Nanobody Design Against a Bacterial CopG Family Transcriptional Regulator

The surface covered by the nanobody consists of one face of a helix and the neighboring strand of the target, a bacterial CopG family transcriptional regulator. It offers both side chains to pack against and exposed backbone for hydrogen bonding. All structures and binding outcomes here are predicted by computation, not measured.

Target sequence: MEKRIGVVGIIVENRLENAPKVNAILSHHASMILGRMGIPDRERDLGLIALVIEGTTDEIGALTGKLGALPGVTVKTALAPPKGEKKK

Starting nanobody: QVQLQESGGGTVQPGGSLKLSCSAAPERISDRFSVGWFRQAPGQEREFVAGIGGRGGGTYYADSVKGRFTISRDNAMNAVYLQMNSVKAEDTAVYYCAAFAALNWSFRSDEAFYWGQGTQVTVSS

Folding the sequences together gives this model.
Amino acid sequence: MEKRIGVVGIIVENRLENAPKVNAILSHHASMILGRMGIPDRERDLGLIALVIEGTTDEIGALTGKLGALPGVTVKTALAPPKGEKKK
Amino acid sequence: QVQLQESGGGTVQPGGSLKLSCSAAPERISDRFSVGWFRQAPGQEREFVAGIGGRGGGTYYADSVKGRFTISRDNAMNAVYLQMNSVKAEDTAVYYCAAFAALNWSFRSDEAFYWGQGTQVTVSS
């Protein structure tokens, strides 16, 4: 399985309840997370997290699926093209 | 999941030396993780001491330990070390290692994925 590199954006609503859950999921998948940055927005009660990730599509899907299953957590992923491919 | 374990703590005289180790199981501490050492004295907040970045990252030190402490990594031994030289009474604390994303070189404690249980270092005459 070819490893893919990309970014994941995570918006965490209801931070008191969801931040511990999101953090547990991130720690479970920590080996595929190359970079992590989090910024709170206390006025909107949001957590904003950016990840740089490297993994197979199955591994990335497991991470993003768990995060997206949490009520109030939004996840968006952008993957670099597979090695050697270009968009037409 | 990674379990981190510190070792090498103990009592040392002022001006002396100690070497702390941070090891991991079952997964290895490869250069895919940044590793930081932190310490906490009674009644104080946990503070950063030293860090070593993953993926070609460098070493980082708190001002209070620069020139006295050295962090290093041995991937073959699956360990990160903190060499403590010229120790002072204010170095007395419980020392913890923590693992971070490989490109995390800021070592913010709330971004750690894993923490060790801690090892006591006591500097006493």
């Amino acid at each position: 399985m070819e490893k893919r590199i990309g970014v994941v954006g995570i918006i965490v609503e209801n931070r008191l309840e969801n931040a511990p859950k999101v953090n547990a999921i991130l720690s479970h998948h920590a080996s595929m997370i190359l970079g992590r940055m989090g910024i709170p927005d206390r006025e909107r009660d949001l957590g904003l997290i950016a990840l740089v990730i490297e993994g197979t599509t199955d591994e990335i899907g497991a991470l993003t699926g768990k995060l997206g299953a949490l009520p109030g957590v939004t996840v968006k992923t952008a993957l670099a093209p597979p090695k050697g491919e270009k968009k037409k | 999941q990674v379990q981190l374990q510190e070792s090498g703590g103990g009592t040392v005289q002022p001006g002396g030396s100690l070497k702390l180790s941070c090891s991991a199981a079952p997964e290895r501490i490869s250069d895919r993780f940044s590793v930081g050492w932190f310490r906490q004295a009674p009644g104080q907040e946990r503070e950063f001491v030293a860090g070593i970045g993953g993926r070609g990252g460098g070493t980082y030190y708190a001002d209070s330990v620069k020139g006295r402490f050295t962090i290093s990594r041995d991937n073959a031994m699956n360990a990160v070390y903190l060499q403590m030289n010229s120790v002072k009474a204010e170095d007395t604390a419980v020392y913890y290692c923590a693992a971070f994303a490989a490109l995390n070189w800021s070592f913010r404690s709330d971004e750690a994925f894993y923490w060790g249980q801690g090892t006591q270092v006591t500097v006493s005459s």

Residues are numbered sequentially along each chain, without an antibody numbering scheme. Most starting contacts come from the nanobody's CDR3 loop. Each variant is built on, and compared with, the best design so far, called the current lead.

Variant 1. The replacement Y114R changes CDR3 Tyr114, which packs against target Ala30 and hydrogen bonds to the backbone of Ser27. The variant ranks lower than the starting design. No reliable binding pose emerges, perhaps because a flexible, charged side chain covers this helix face less well than a ring.

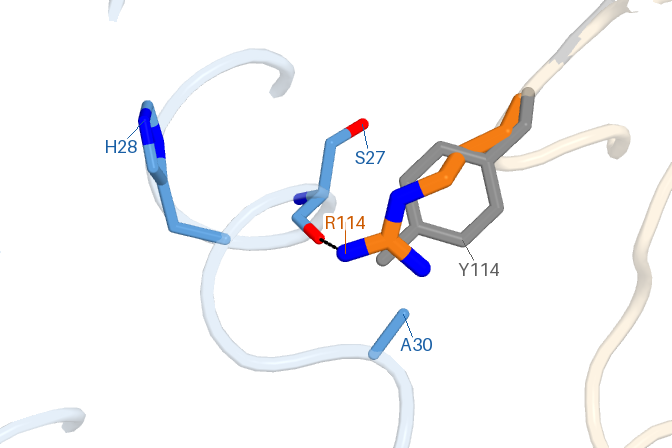
Y114R beside target Ser27, His28 and Ala30, with the old side chain gray, the new one orange and target residues blue. Dashes in these pictures mark polar contacts in a single prediction; the text follows the consensus of the predictions, so the two can differ.

Variant 2. R55W replaces CDR2 Arg55, which touches target Leu34 and forms a salt bridge with Glu54, while A101L enlarges CDR3 Ala101, which rests on target Ile33, Leu34 and Gly35. Predicted binding is weaker, and the pose is uncertain. Either the lost charge pair or crowding against the strand could be responsible.

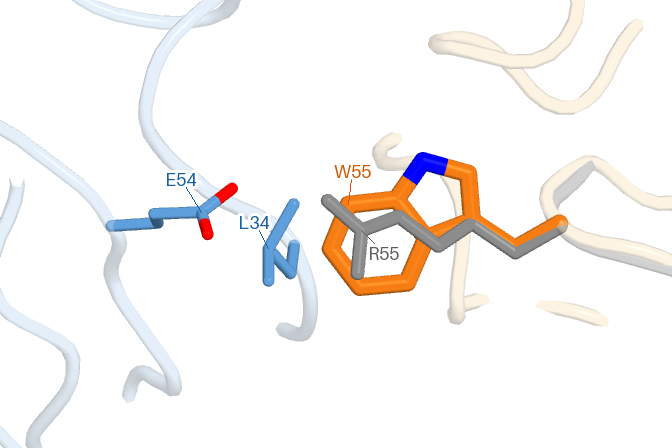
R55W, overlaid on the earlier pose, with target Leu34 and Glu54.

Variant 3. F33L, L103N, F113M and Y114R come together. CDR1 Phe33 and Tyr114 touch target Ala30, Leu103 pairs its backbone with target Leu34, and Phe113 lies among target Leu26, Ser27, Ala30, Ile33 and Arg36. The modelled interface deteriorates, leaving no dependable pose. Losing three aromatic rings plausibly costs packing, but no single replacement can be blamed.

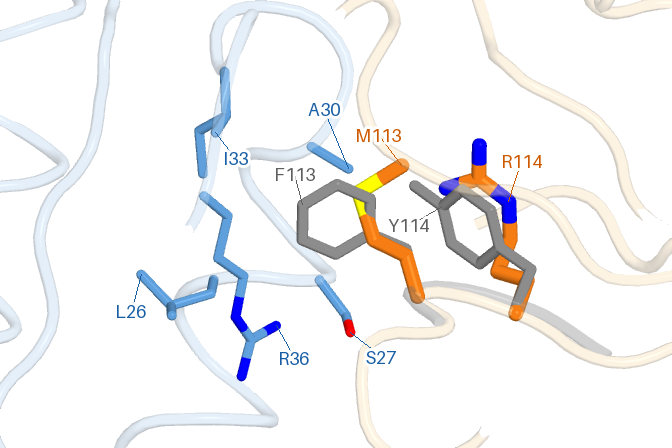
F113M and Y114R, overlaid on the earlier pose, with target Leu26, Ser27, Ala30, Ile33 and Arg36.

Variant 4. A102M and E111D both fall in CDR3, where Ala102 makes a backbone hydrogen bond with target Leu34 and Glu111 only grazes target Arg36, Met37 and Gly38. The variant scores far above the starting design and becomes the current lead. Met102 keeps the backbone bond, while Asp111 packs against Arg36 and forms a salt bridge with it. Nanobody Arg108 and Asp110 gain hydrogen bonds to the strand, although Phe33 loses its packing and Arg55 its salt bridge. The shorter acid may seat the loop better, but Met102 could share the credit.

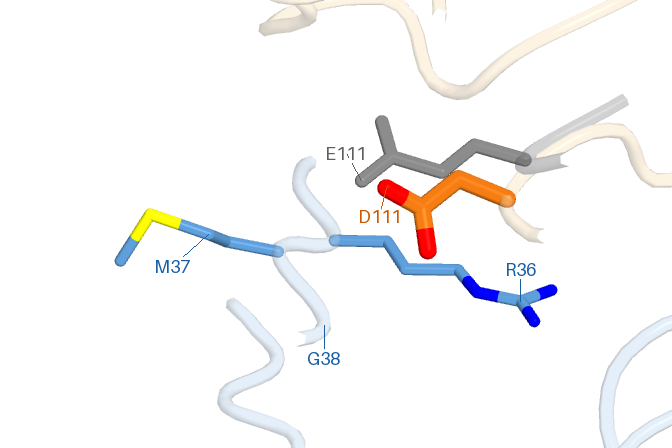
E111D with target Arg36, Met37 and Gly38.

Variant 5. Y114F removes the hydroxyl from Tyr114, which bonds to the target's Ser27 backbone and packs on Ala30. The modelled interface improves, and the replacement is kept. Phe114 packs against both residues, and Asp111 now also touches target Met37. Given the arginine result, the ring appears to matter more here than a polar group.

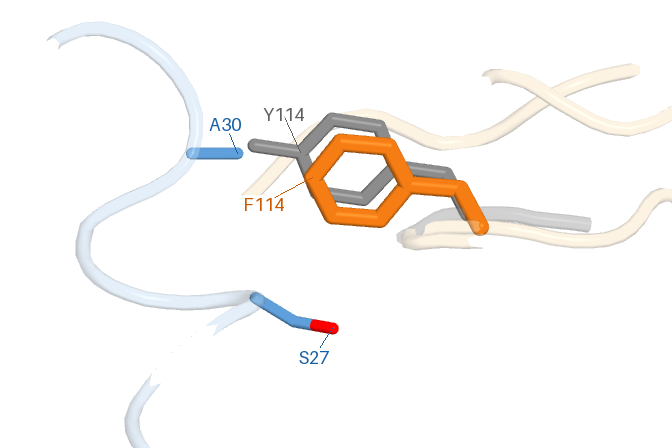
Y114F with target Ser27 and Ala30.

Variant 6. D110W replaces Asp110, whose backbone hydrogen bonds to target Arg36. Predicted binding is stronger, making this the current lead. Trp110 retains that bond, packs on target Gly38 and Pro40, and bonds to the Gly38 backbone, which nanobody Arg108 ceases to do. Glycine leaves the strand exposed, so a flat indole can probably lie close while donating a hydrogen bond.

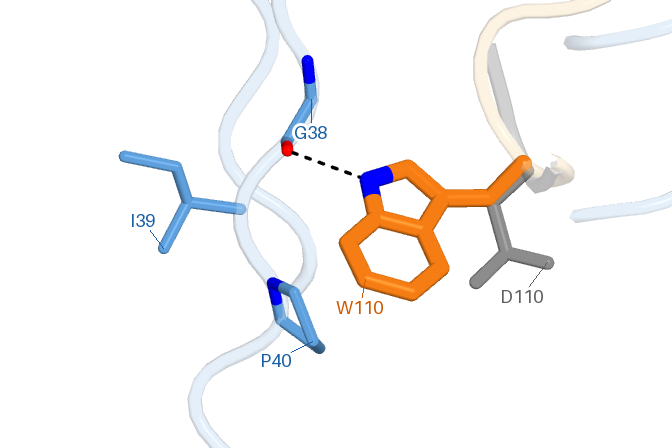
D110W with target Gly38, Ile39 and Pro40.

Variant 7. F33R, N104E, F113Y and F114Y alter Asn104, which bonds to the target's Arg36 backbone, and three phenylalanines on the target helix, including Phe33, now back against Ala30. The variant ranks far lower, with no settled pose. Glutamate cannot donate a hydrogen bond as asparagine can, and the other changes add polarity to packing surfaces, so several causes are possible.

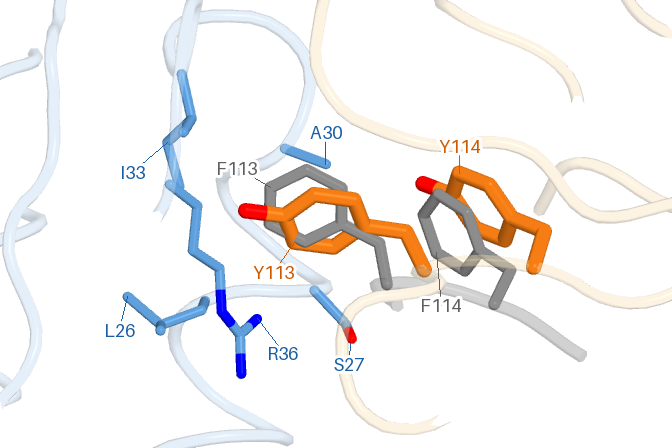
F113Y and F114Y with target Leu26, Ser27, Ala30, Ile33 and Arg36.

Variant 8. The replacements are A101Y, R108S, D111N and F113S. Ala101 sits on target Leu34 and Gly35, Arg108 has no stable contact, Asp111 lies along target Arg36 to Gly38, and Phe113 spans helix and strand. The modelled interface deteriorates sharply and cannot be placed reliably. Crowding at 101, lost charge at 111 and a cavity at 113 are all candidate explanations.

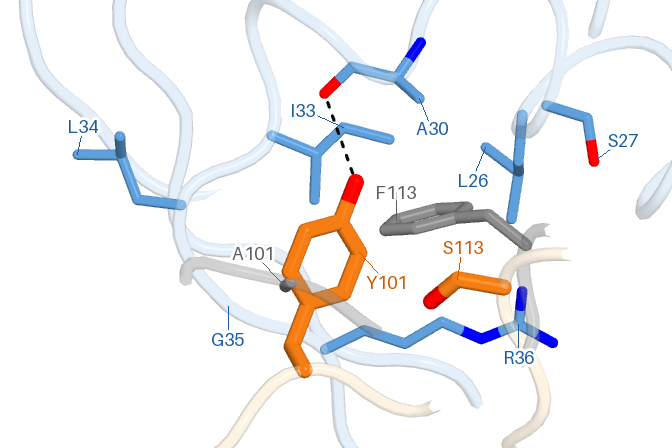
A101Y and F113S with target Leu26, Ser27, Ala30 and Ile33 through Arg36.

Variant 9. D111P replaces Asp111, which packs on target Arg36 and Met37 and bonds to the Gly38 backbone. This single change scores far below the current lead. No convincing pose remains, possibly because proline lacks a polar side chain and constrains the loop where it meets the strand.

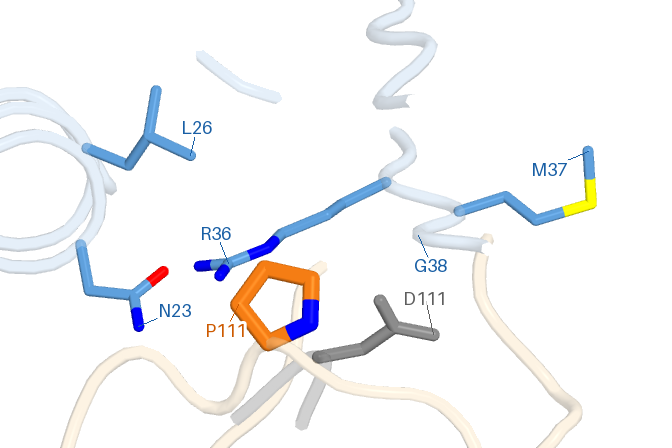
D111P, overlaid on the earlier pose, with target Asn23, Leu26, Arg36, Met37 and Gly38.

Variant 10. G53R and G58S in CDR2 accompany S106N and S109E in CDR3, all at positions without a persistent target contact. The variant ranks higher, and all four are carried forward. The new residues make no lasting contact either, so the contacts do not explain the gain.

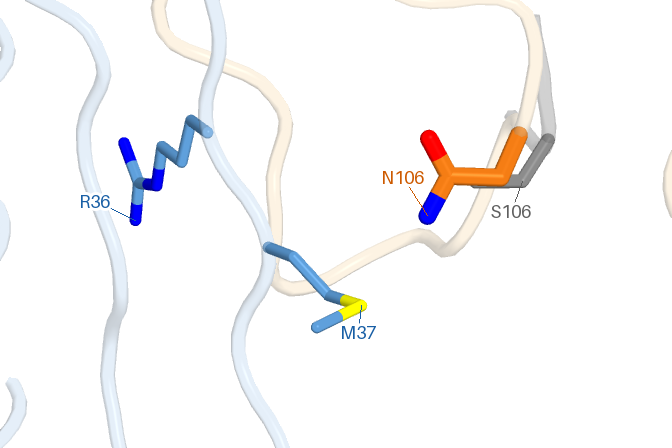
S106N with target Arg36 and Met37.

Variant 11. N104T, N106D, D111G and F113M are combined. Asn104 bonds to the target's Arg36 backbone, Asn106 has no regular partner, Asp111 forms a salt bridge with Arg36, and Phe113 packs between helix and strand. Predicted binding is much weaker, and the pose is unresolved. Three of the replaced residues touch Arg36, so their changes may together loosen the hold on it.

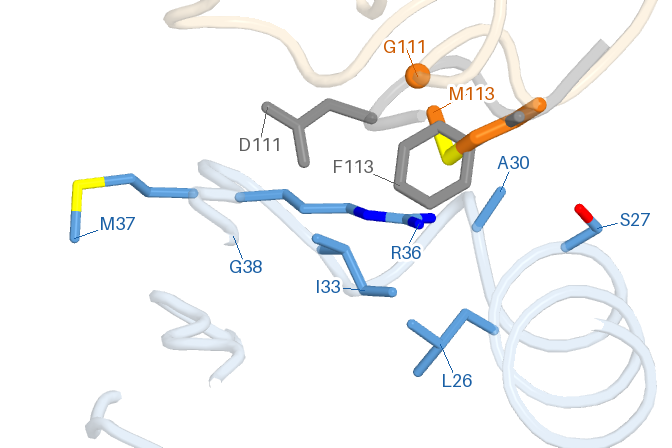
F113M and D111G with target Leu26, Ser27, Ala30, Ile33 and Arg36 through Gly38.

Variant 12. N106D is now tested alone, at a position with no sustained target contact. The ranking is essentially unchanged, and the current lead stays. Asp106 also finds no partner, suggesting that the other replacements account for the previous loss.

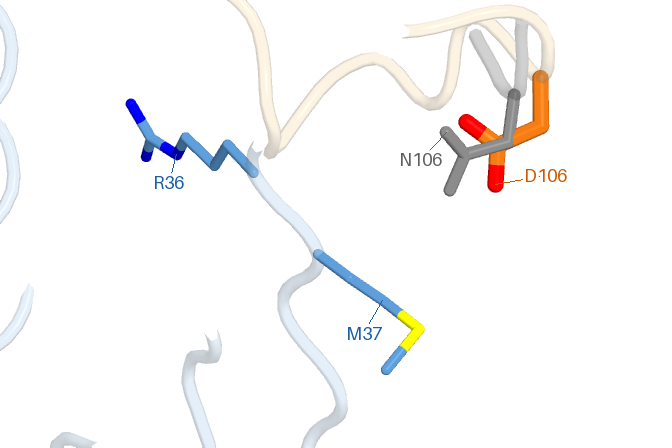
N106D with target Arg36 and Met37.

Variant 13. N104I, D111S, F113I and F114I change two polar residues that bond to the target strand and two rings that cover its helix. The variant scores far below the current lead and yields no trustworthy pose. Isoleucine is hydrophobic but branched, and may reproduce neither the rings' packing nor the bond from Asn104, though these effects cannot be separated from the change at 111.

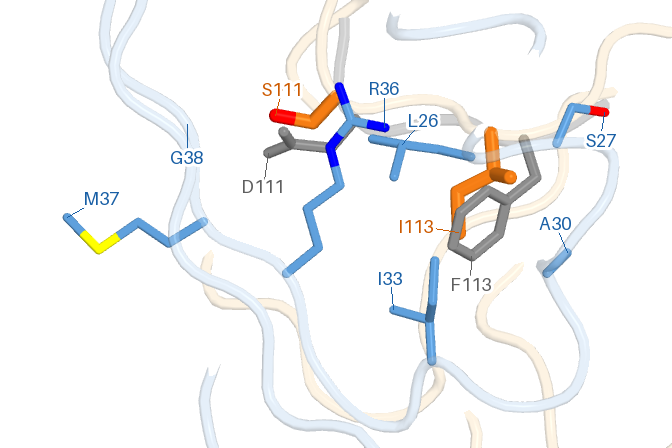
F113I and D111S with target Leu26, Ser27, Ala30, Ile33 and Arg36 through Gly38.

Variant 14. F33L shortens the CDR1 side chain that packs against target Ala30. The modelled interface deteriorates. Leu33 makes no consistent contact, suggesting that the ring's reach is needed to meet so small a partner.

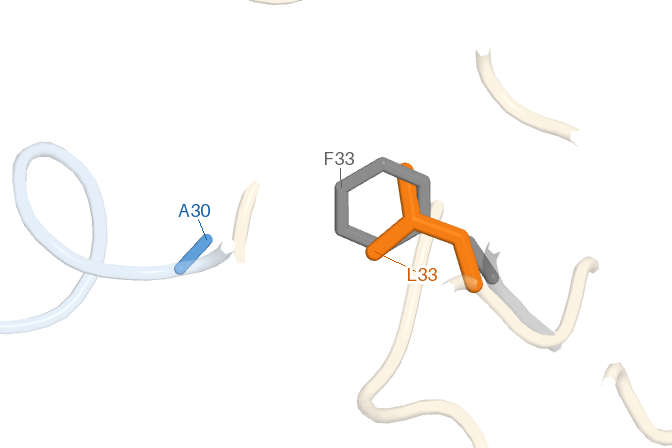
F33L with target Ala30.

Variant 15. D111S alone replaces the aspartate that forms a salt bridge with target Arg36, packs on Arg36 and Met37, and bonds to the Gly38 backbone. The variant ranks far lower. Ser111 still contacts Arg36 and bonds to Gly38, but the salt bridge and Met37 packing disappear, as does the bond from Trp110 to Gly38. Since the longer glutamate hardly engages this site, both charge and length probably matter.

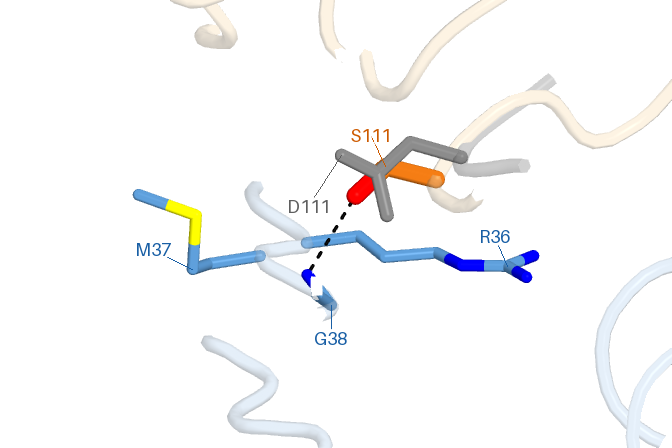
D111S with target Arg36, Met37 and Gly38.

Variant 16. F33Y, A101G, L103I and F113N alter Phe33 on target Ala30, Ala101 and Leu103 on target Leu34, and Phe113 between helix and strand. Predicted binding is much weaker, with no well-defined pose. Reduced hydrophobic packing is a reasonable inference, though it cannot be assigned to one position.

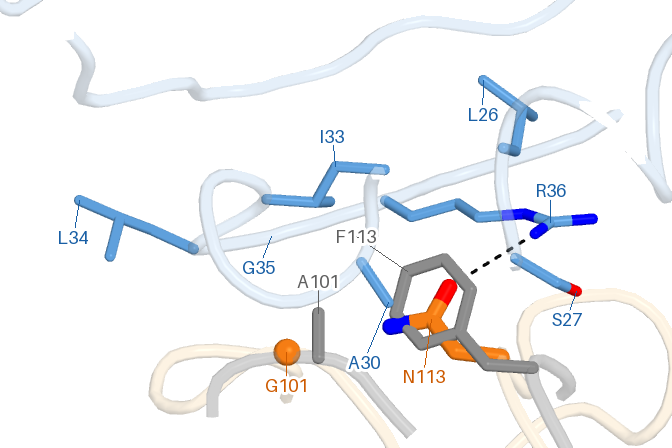
F113N and A101G with target Leu26, Ser27, Ala30 and Ile33 through Arg36.

The best design overall is variant 10, which carries G53R, G58S, A102M, S106N, S109E, D110W, E111D and Y114F. It ranks far higher than the starting nanobody, and its interface is predicted with confidence.

Final nanobody: QVQLQESGGGTVQPGGSLKLSCSAAPERISDRFSVGWFRQAPGQEREFVAGIRGRGGSTYYADSVKGRFTISRDNAMNAVYLQMNSVKAEDTAVYYCAAFAMLNWNFREWDAFFWGQGTQVTVSS

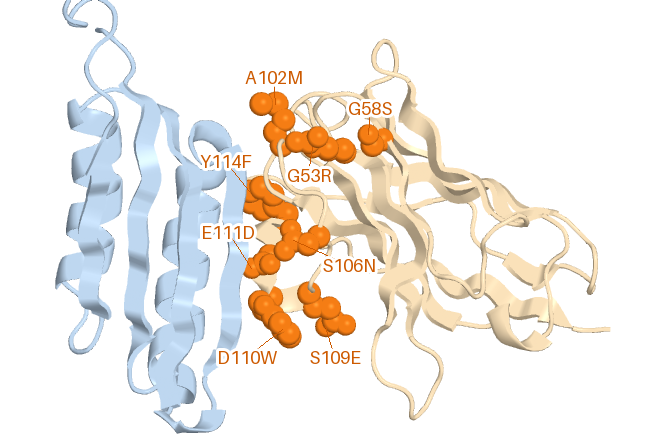
The final complex, with the target pale blue, the nanobody pale orange and side chains that differ from the start as orange spheres.

Against the target helix, the predictions favor phenylalanine at nanobody positions 33 and 114, both covering Ala30. Phe113 packs more broadly, from target Leu26 to Arg36. Every variant that changes it ranks lower, although it is never changed alone.

Along the target strand, they favor a short acid at 111 to pair with Arg36 and a tryptophan at 110 to cover Gly38 and Pro40. The best design also has a small Ala101 against target Gly35, backbone bonds from Met102 and Leu103 to Leu34, and a bond from Asn104 to the Arg36 backbone, though these side chains are not tested singly. The clearest replacements to avoid are proline or serine at 111, arginine at 114 and leucine at 33.